# Designing a minibinder against a type III secretion chaperone

A binder for this site has to satisfy several kinds of chemistry at once. The surface offers β-strand backbone that can accept a partner strand, hydrophobic and aromatic side chains, and many charged groups, most of them acidic. Covering a greasy patch can pay, but covering a charge usually costs something unless a polar partner takes the place of water.

The target is a type III secretion system chaperone from Hydrogenophaga, possibly just one domain of it.

Target sequence: MEKPMNTDDVIQAIATAMGVPELRLDEHGCARLRVDDRLDVNFEASGSSHLLHVYCTLGPVPSADRERTFEQLLMANLFGADTGGATLAIDAEFNEVVLCTDVGNHGWTNELIMSRLQRFIDAAETWQERFAAPQSTAASTDPRPPAAPSFLHV

Starting binder, 69 residues: MRKIKALKSPSDEVLKYIKDFDFDPETNRVKPKPDKPDSLEFLRYYADGSGGAGFSRILIKLFKKLLKQ

Here is the predicted structure of the unmutated complex.
């Protein structure tokens, strides 16, 4: 590859690989995909134009047990093992948990970009179930055995 | 197999609400004007349920573009 991909090239590669040819950065460098009718993945071109920010909101920070929630998020971030290599963060202004990462155009192949994006989406969907509306809590019956939830792994 | 679709211009959607927020360039943060609610229902009202973090990042980008002029 003799030329590095710019952020428009990265978005086009994603659009092609995901079969969504209409995906493109808007006039302010933003794009959004909806995955499985429930996860909005946001793309934002960096000011330097060589990194594409990728992020999604996972749900509101719970009003109860906030300290335990923050501890679990910090533990999950350790070396990226429970986040698909992305970062869990808090937007305090809107009281939301966010998963974010960057995909770079320097030396990245389309295969690497898509692998990173696939891991991001998988992690985001897993974590979004944690922060979804209360009816998603199966408090009386857990359909999966308690494999230690990823929130408790370090 | 995932179901995936591209959504309409995110920045155009957020731009509709720029007048309801203040921007602090020293902290690079936005917040609703004092006469606006700051609850999660306020966020859903303005952000179409897609969440405030994506909304705030785009809003900051829009404010910064305005300040360059």
């Amino acid at each position: 590859m003799e030329k590095p991909m710019n952020t428009d090239d990265v978005i086009q590669a994603i659009a092609t690989a995901m079969g969504v040819p209409e995906l493109r950065l808007d006039e302010h460098g933003c794009a959004r995909l909806r995955v499985d009718d429930r996860l909005d993945v946001n793309f934002e071109a960096s000011g330097s134009s060589h990194l594409l920010h990728v992020y999604c909101t996972l749900g509101p920070v719970p009003s109860a047990d906030r300290e335990r929630t923050f501890e679990q998020l910090l533990m999950a971030n350790l070396f990226g093992a429970d986040t698909g290599g992305a970062t869990l963060a808090i937007d305090a202004e809107f009281n939301e948990v966010v998963l974010c990462t960057d995909v770079g155009n320097h030396g990245w192949t389309n295969e690497l970009i898509m692998s990173r994006l696939q891991r991001f989406i998988d992690a985001a969907e897993t974590w979004q179930e944690r922060f979804a509306a209360p009816q998603s809590t199966a408090a009386s019956t857990d359909p999966r055995p308690p494999a230690a939830p990823s929130f408790l792994h370090v | 197999m995932r179901k995936i679709k591209a959504l309409k211009s995110p920045s155009d959607e957020v731009l509709k609400y720029i007048k309801d927020f203040d921007f602090d360039p020293e902290t690079n943060r936005v917040k609703p004007k004092p006469d606006k609610p700051d609850s999660l229902e306020f966020l859903r009202y303005y952000a179409d349920g897609s969440g405030g973090a994506g909304f705030s990042r785009i809003l900051i980008k829009l404010f910064k573009k305005l300040l360059k002029q």

Every structure and outcome here is computational, with prediction standing in for an assay.

In the starting model, the binder's first strand and adjoining loops pair with the target's backbone at R32, R34 and D36. The binder's third helix lies across the target's C30, E44, Y55 and F94. Each variant is made from the incumbent, the best design so far, and compared with it. Replacements always refer to the binder.

1. K65R in the binder is predicted to leave binding about as it is. On the third helix, lysine rests against the target's H28 and hydrogen-bonds to it, and arginine does both as well. The two long, basic side chains appear interchangeable here, and the starting design remains the incumbent.

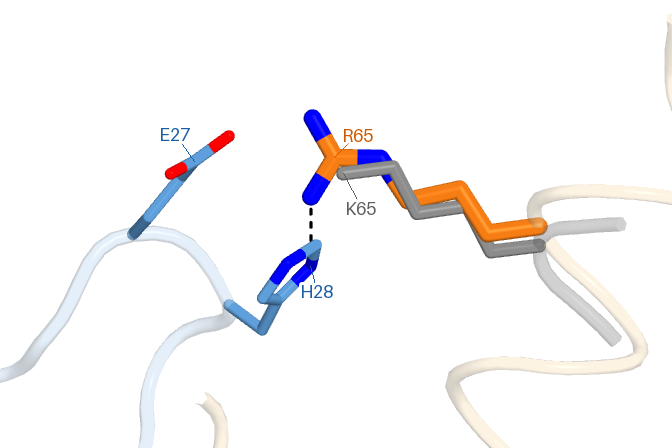
K65R near the target's E27 and H28, with the old side chain in gray, the new one in orange and target residues in blue. These views use one predicted model apiece and draw its polar contacts as dashes; the description keeps to bonds found in a majority of the models.

2. What F21M/K31H/R57H/I58L does to predicted binding is weaken it sharply. The binder's F21 and K31 sit on strands with no lasting target contact. On the third helix, R57 forms a salt bridge with the target's E44 and lies against Y55, while I58 touches the target's C30. Histidine is shorter than arginine and mostly neutral, so it may miss that bridge, but the variant has no reliable pose and any of the replacements could contribute.

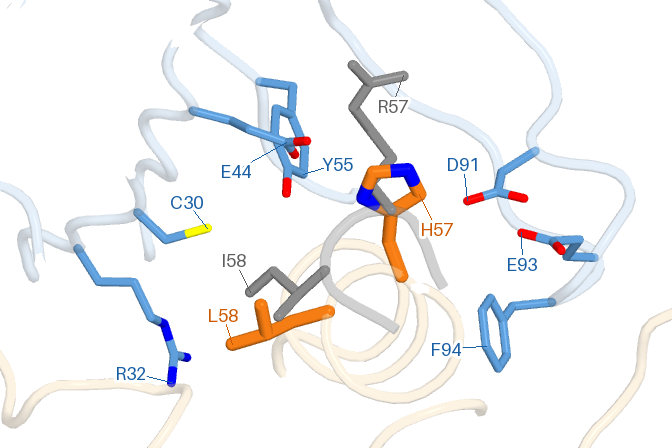
R57H and I58L, with target residues including C30, E44 and Y55.

3. Here I4V/A6I/D12E/R57S keeps predicted binding roughly steady. On the first strand, V4 retains isoleucine's contacts with the target's M18, V20 and L33, and I6 adds V20 and L33 to alanine's contacts with E22 and L23. Binder position 12 stays uncomfortably close to the like charge of the target's E27. S57 trades the salt bridge with the target's E44 for a hydrogen bond. Gains and losses may cancel, and the incumbent stays.

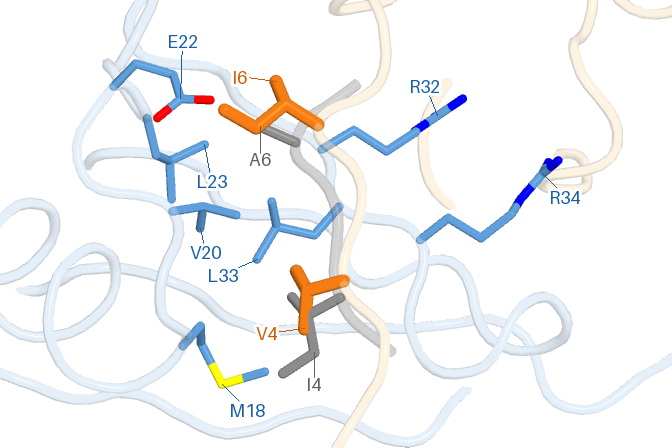
A6I and I4V beside the target's M18, V20, E22, L23 and L33.

4. L7I/L40R/L62P in the binder is expected to weaken binding severely. L7 pairs its backbone with the target's R32 and leans on R32 and R34. L40, on the second helix, only grazes the target's F94 and N95, and L62 meets the target's H28. No dependable pose emerges. Proline within the third helix is a plausible culprit because it interrupts helical hydrogen bonding, though it is not tested alone.

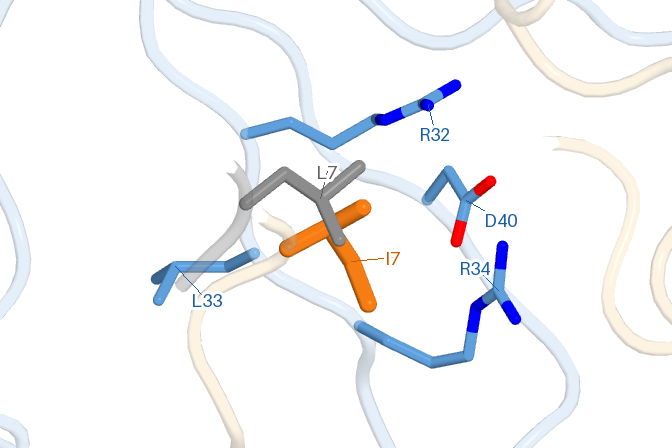
L7I beside the target's R32, L33, R34 and D40.

5. What A53P is predicted to do to binding is weaken it greatly. A53, near the start of the third helix, makes a backbone hydrogen bond to the target's E96. Proline has no amide hydrogen to donate, and its ring constrains the backbone. The variant cannot be placed with confidence, which suggests that this stretch accommodates the ring poorly.

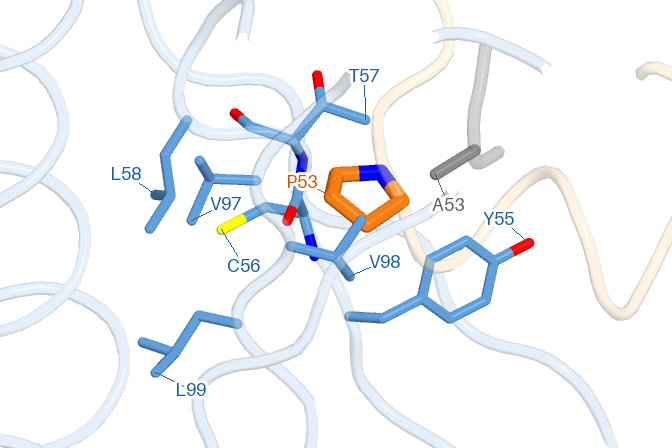
A53P laid onto the earlier design's pose, near the target's Y55, T57 and V98.

6. Here A6K/S9R/S56K lowers predicted binding steeply. The binder's A6 fits against the target's E22 and L23, its loop residue S9 hydrogen-bonds to the target's D26, and S56 on its third helix touches the target's F94. Positive charges might seem to suit such an acidic surface, yet no trustworthy pose results. These long side chains may crowd places that held small ones.

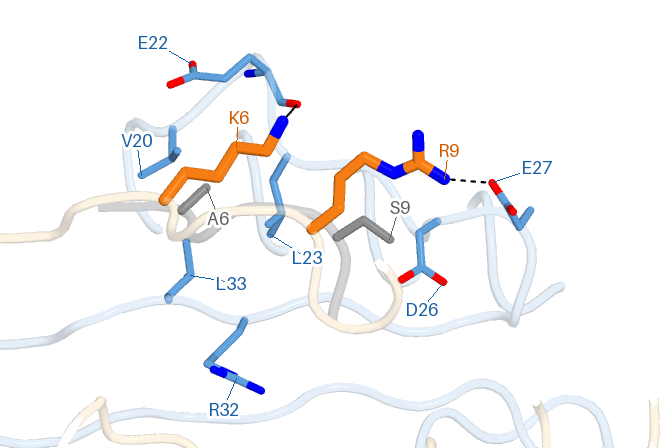
A6K and S9R with the target's E22, L23 and D26.

7. L7Y/I58L/L62R in the binder weakens predicted binding. Y7 keeps leucine's backbone pairing, adds contact with the target's L33 and hydrogen-bonds to the target's D40. L58 and R62 still meet the target's C30 and H28, respectively. However, the binder's S9 lets go of the target's D26, so the new contacts may come at the expense of the neighboring loop.

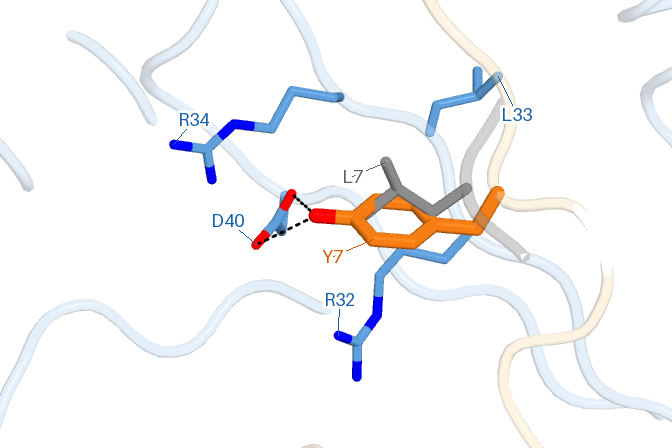
L7Y with the target's R32, L33, R34 and D40.

8. What L62W does to modelled binding is weaken it. Tryptophan touches the target's H28, as leucine does, but the binder's K65 loses its hold on that histidine and its S9 fits less closely against the target's D26. The bulky ring probably disturbs nearby contacts without reaching a new partner.

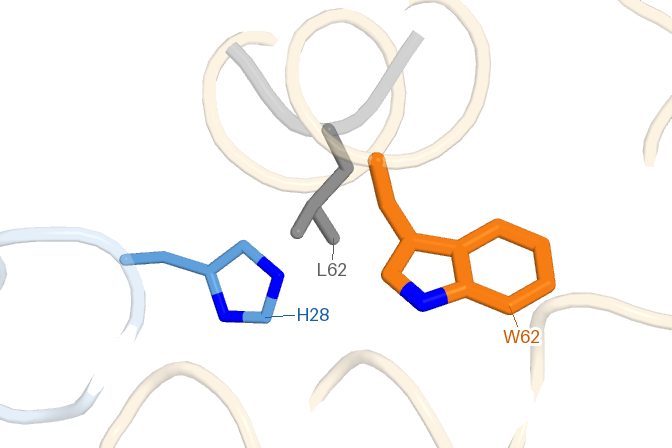
L62W next to the target's H28.

9. Here P10Y/S11L/V30R lowers expected binding dramatically. The binder's P10 nestles against the target's C30, A31 and R32, and S11, opening the first helix, hydrogen-bonds to the target's D26 through both backbone and side chain. The binder's V30 only brushes the target's E93. With no convincing pose to inspect, added bulk and the missing serine hydroxyl are only possible explanations.

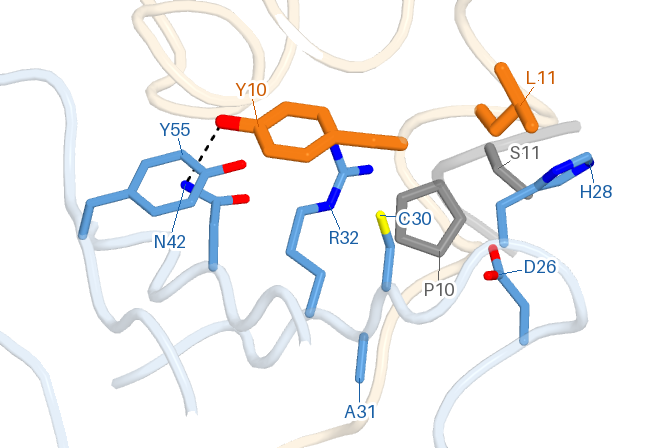
P10Y and S11L with the target's D26, H28, C30, A31 and R32.

10. F21V in the binder is predicted to weaken binding. Neither side chain at this second-strand position makes steady contact with the target. Even so, the pose shifts, and the binder's K61 and K65 lose hydrogen bonds to the target's A45 backbone and H28, respectively. Phenylalanine may help support the binder's own fold, and with it the interface.

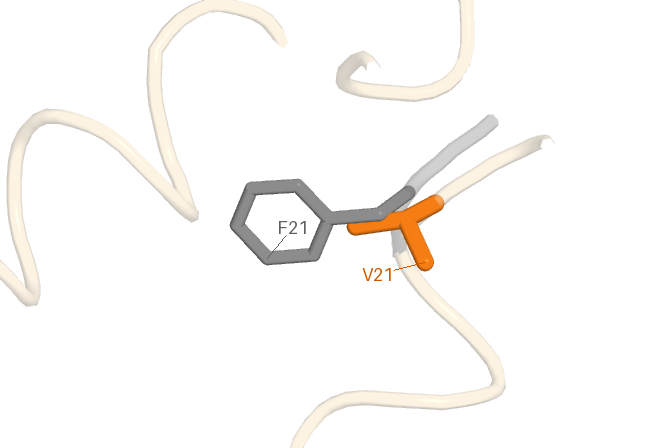
F21V with the old binder laid onto the new pose, and no target residue close enough to draw.

11. What P10D/G52K/A53K does to predicted binding is reduce it. D10 gains a salt bridge with the target's R32 but gives up proline's snug fit. Binder positions 52 and 53 both lose their backbone hydrogen bonds to the target's E96, with K53 bonding to the target's R32 instead. The new polar contacts apparently do not repay these losses.

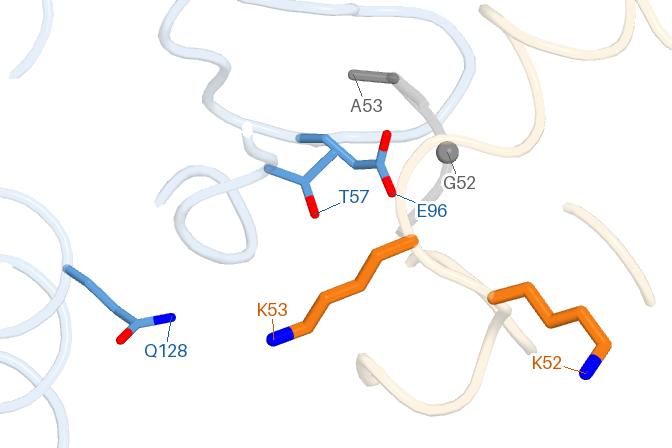
A53K and G52K near the target's T57, E96 and Q128, with the old binder laid onto the new pose.

12. Here S9E/S11I/S50E/L62S lowers predicted binding. The binder's S9 and S11 both hydrogen-bond to the target's D26, its loop residue S50 bonds to the target's R32, and L62 covers the target's H28. The variant's pose is uncertain. Placing an acid beside that aspartate while removing its hydroxyl partners looks unfavorable, but the causes cannot be separated.

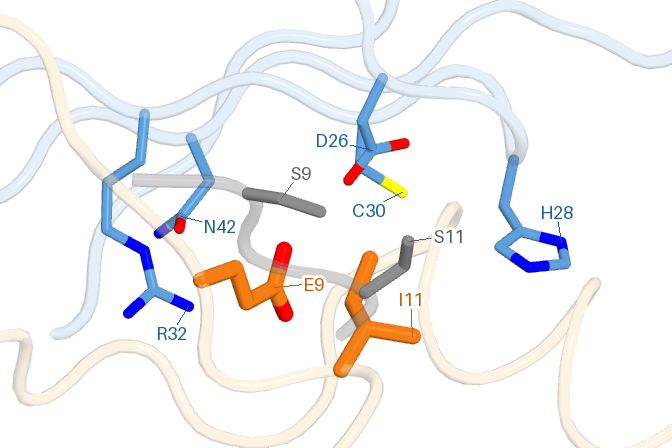
S11I and S9E laid onto the earlier design's pose, near the target's D26, H28 and C30.

13. S11V/L43Y/G51R/K61R in the binder is expected to weaken binding. V11 has no hydroxyl for the target's D26. Tyrosine enlarges a second-helix side chain that rests on the target's F94, and arginine replaces a loop glycine that skims the target's T57 and E96. R61 retains the charge that lysine pairs with the target's E44, but without a reliable pose there is no telling whether that bridge survives.

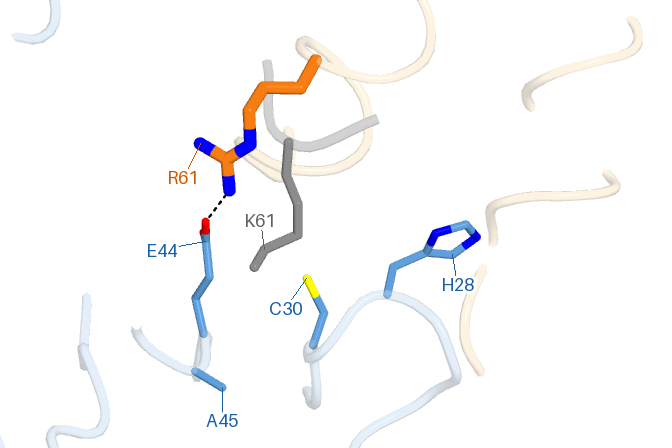
K61R with the target's H28, C30, E44 and A45.

14. What L43M/G52W/K61Y is predicted to do to binding is lower it. M43 loses leucine's contact with the target's F94, while W52 reaches that ring and keeps its backbone bond to the target's E96. Y61 touches the target's H28, abandoning lysine's contacts with C30, E44 and A45. The forfeited salt bridge with E44 is one likely cost.

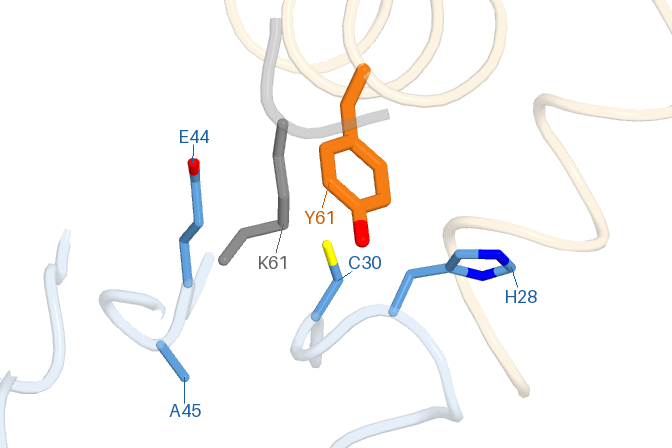
K61Y with the target's H28, C30, E44 and A45.

15. Here A53L raises predicted binding. Alanine offers only its backbone bond to the target's E96, whereas leucine reaches the target's Y55, D91 and V98. That bond is lost, as are a few polar contacts elsewhere, so covering this partly hydrophobic patch appears to be worth more. Leucine supplies a nonpolar reach that proline and lysine seemingly do not. This variant becomes the incumbent.

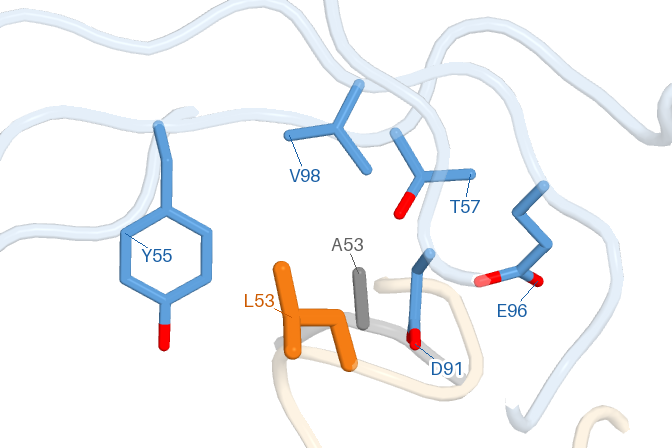
A53L among the target's Y55, T57, D91, E96 and V98.

16. R57V in the binder weakens predicted binding drastically. Valine still touches the target's E44 and Y55, but the salt bridge disappears and the pose shifts. Serine, tolerated here among the replacements of variant 3, can still hydrogen-bond to that glutamate. The likely lesson is that the target's E44 needs a suitable polar partner at this position.

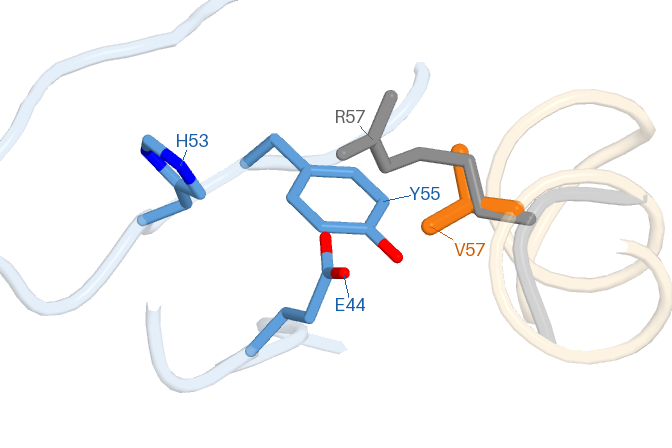
R57V with the target's E44, H53 and Y55.

17. What K8P/S11T/R29K/G54A does to predicted binding is strengthen it. T11 preserves serine's hydrogen bonds to the target's D26, which the hydrophobic replacements tried there could not fully do. On the third helix, A54 settles against the target's Y55, which glycine scarcely reaches. P8 and K29 make no stable target contact, although proline may stiffen its loop. The credit cannot be divided, and the whole set joins A53L in the new incumbent.

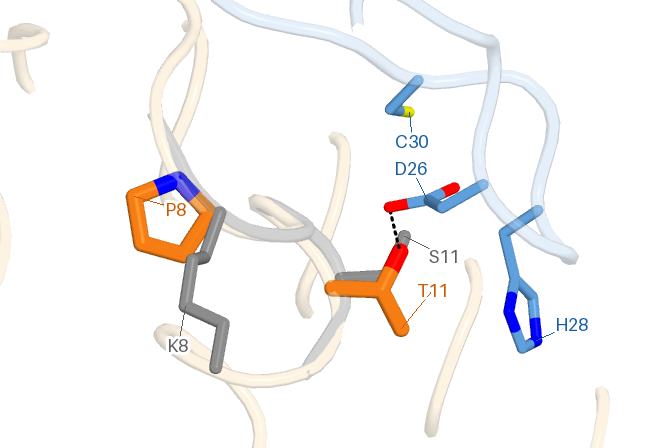
S11T and K8P near the target's D26, H28 and C30.

18. Here S9P/K29R/A47G raises modelled binding. P9 gives up serine's hydrogen bond to the target's D26 but lies against D26, C30 and A31. The binder's P8 gains a backbone bond to the target's R32, and its S39 gains a hydrogen bond to the target's E93. R29, now restored, and the loop residue G47 have no steady target contact. A run of prolines may preshape the loop, though that effect is not isolated. This variant takes over as incumbent.

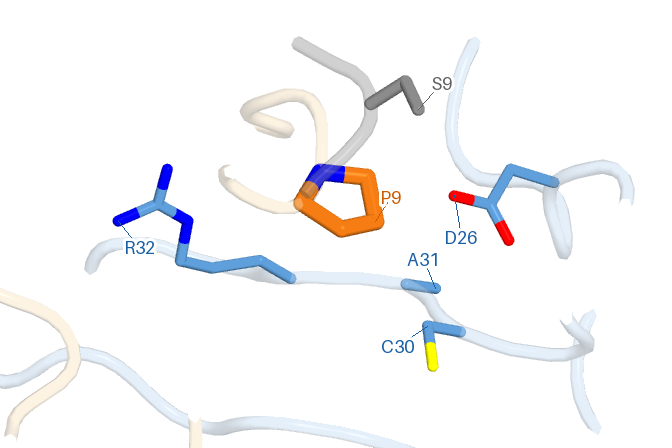
S9P with the target's D26, C30, A31 and R32.

19. K5R/D12E/S39A/G52K in the binder is predicted to weaken binding substantially. R5 keeps its backbone pairing but brings positive charge close to the target's R34, while binder position 12 remains out of steady contact. A39 loses serine's hydrogen bond to the target's E93 and its contact with F94. K52 touches the target's F94 and E96 but loses glycine's backbone bond to E96. Repulsion and lost hydrogen bonds plausibly add up, and the incumbent stands.

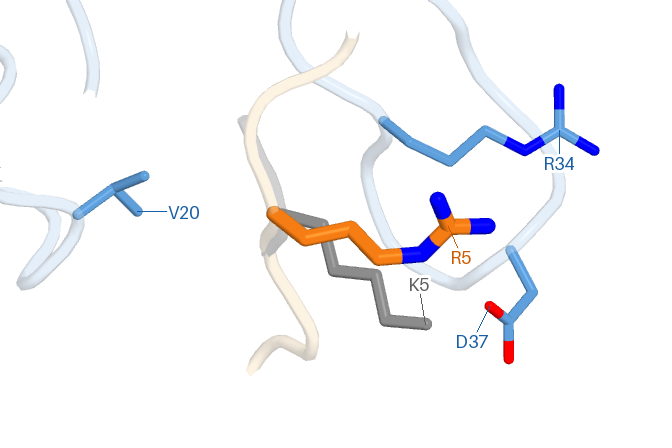
K5R with the target's V20, R34 and D37.

The best design overall is variant 18, which carries K8P/S9P/S11T/A47G/A53L/G54A relative to the start. Its predicted binding is far better than the starting design's, and its interface is modelled with confidence.

Final sequence: MRKIKALPPPTDEVLKYIKDFDFDPETNRVKPKPDKPDSLEFLRYYGDGSGGLAFSRILIKLFKKLLKQ

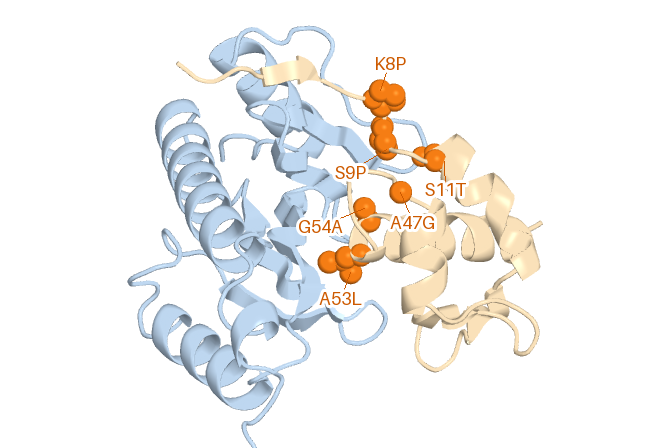
The final complex, with the target in pale blue, the binder in pale orange and side chains that differ from the start as orange spheres.

The predictions favor a binder that pairs its backbone at positions 3, 5 and 7 with the target's D36, R34 and R32. Alongside that pairing, its R2 meets the target's D122 and E125, its K3 meets D37, and a hydrophobic residue at position 4 covers the target's M18 and L33. The following loop does well with compact prolines at positions 8 to 10. Serine or threonine appears in every tolerated design at position 11, although its contacts are not evident in the final model.

On the helical face, the clearest preference is for leucine at binder position 53, against the target's Y55, D91 and V98, with glycine and alanine on either side. The binder's L40, F42, L43 and F55 gather around the target's F94, and its S39 hydrogen-bonds to the target's E93. The target's E44 is well served by the binder's R57 and K61.

The predictions argue against proline at binder position 53, valine at 57, tryptophan at 62 and shrinking F21 to valine. More tentatively, since these come from combined replacements, they also disfavor long charged side chains at binder positions 9 and 52, purely hydrophobic ones at 11, and positive charge crowding the target's R34.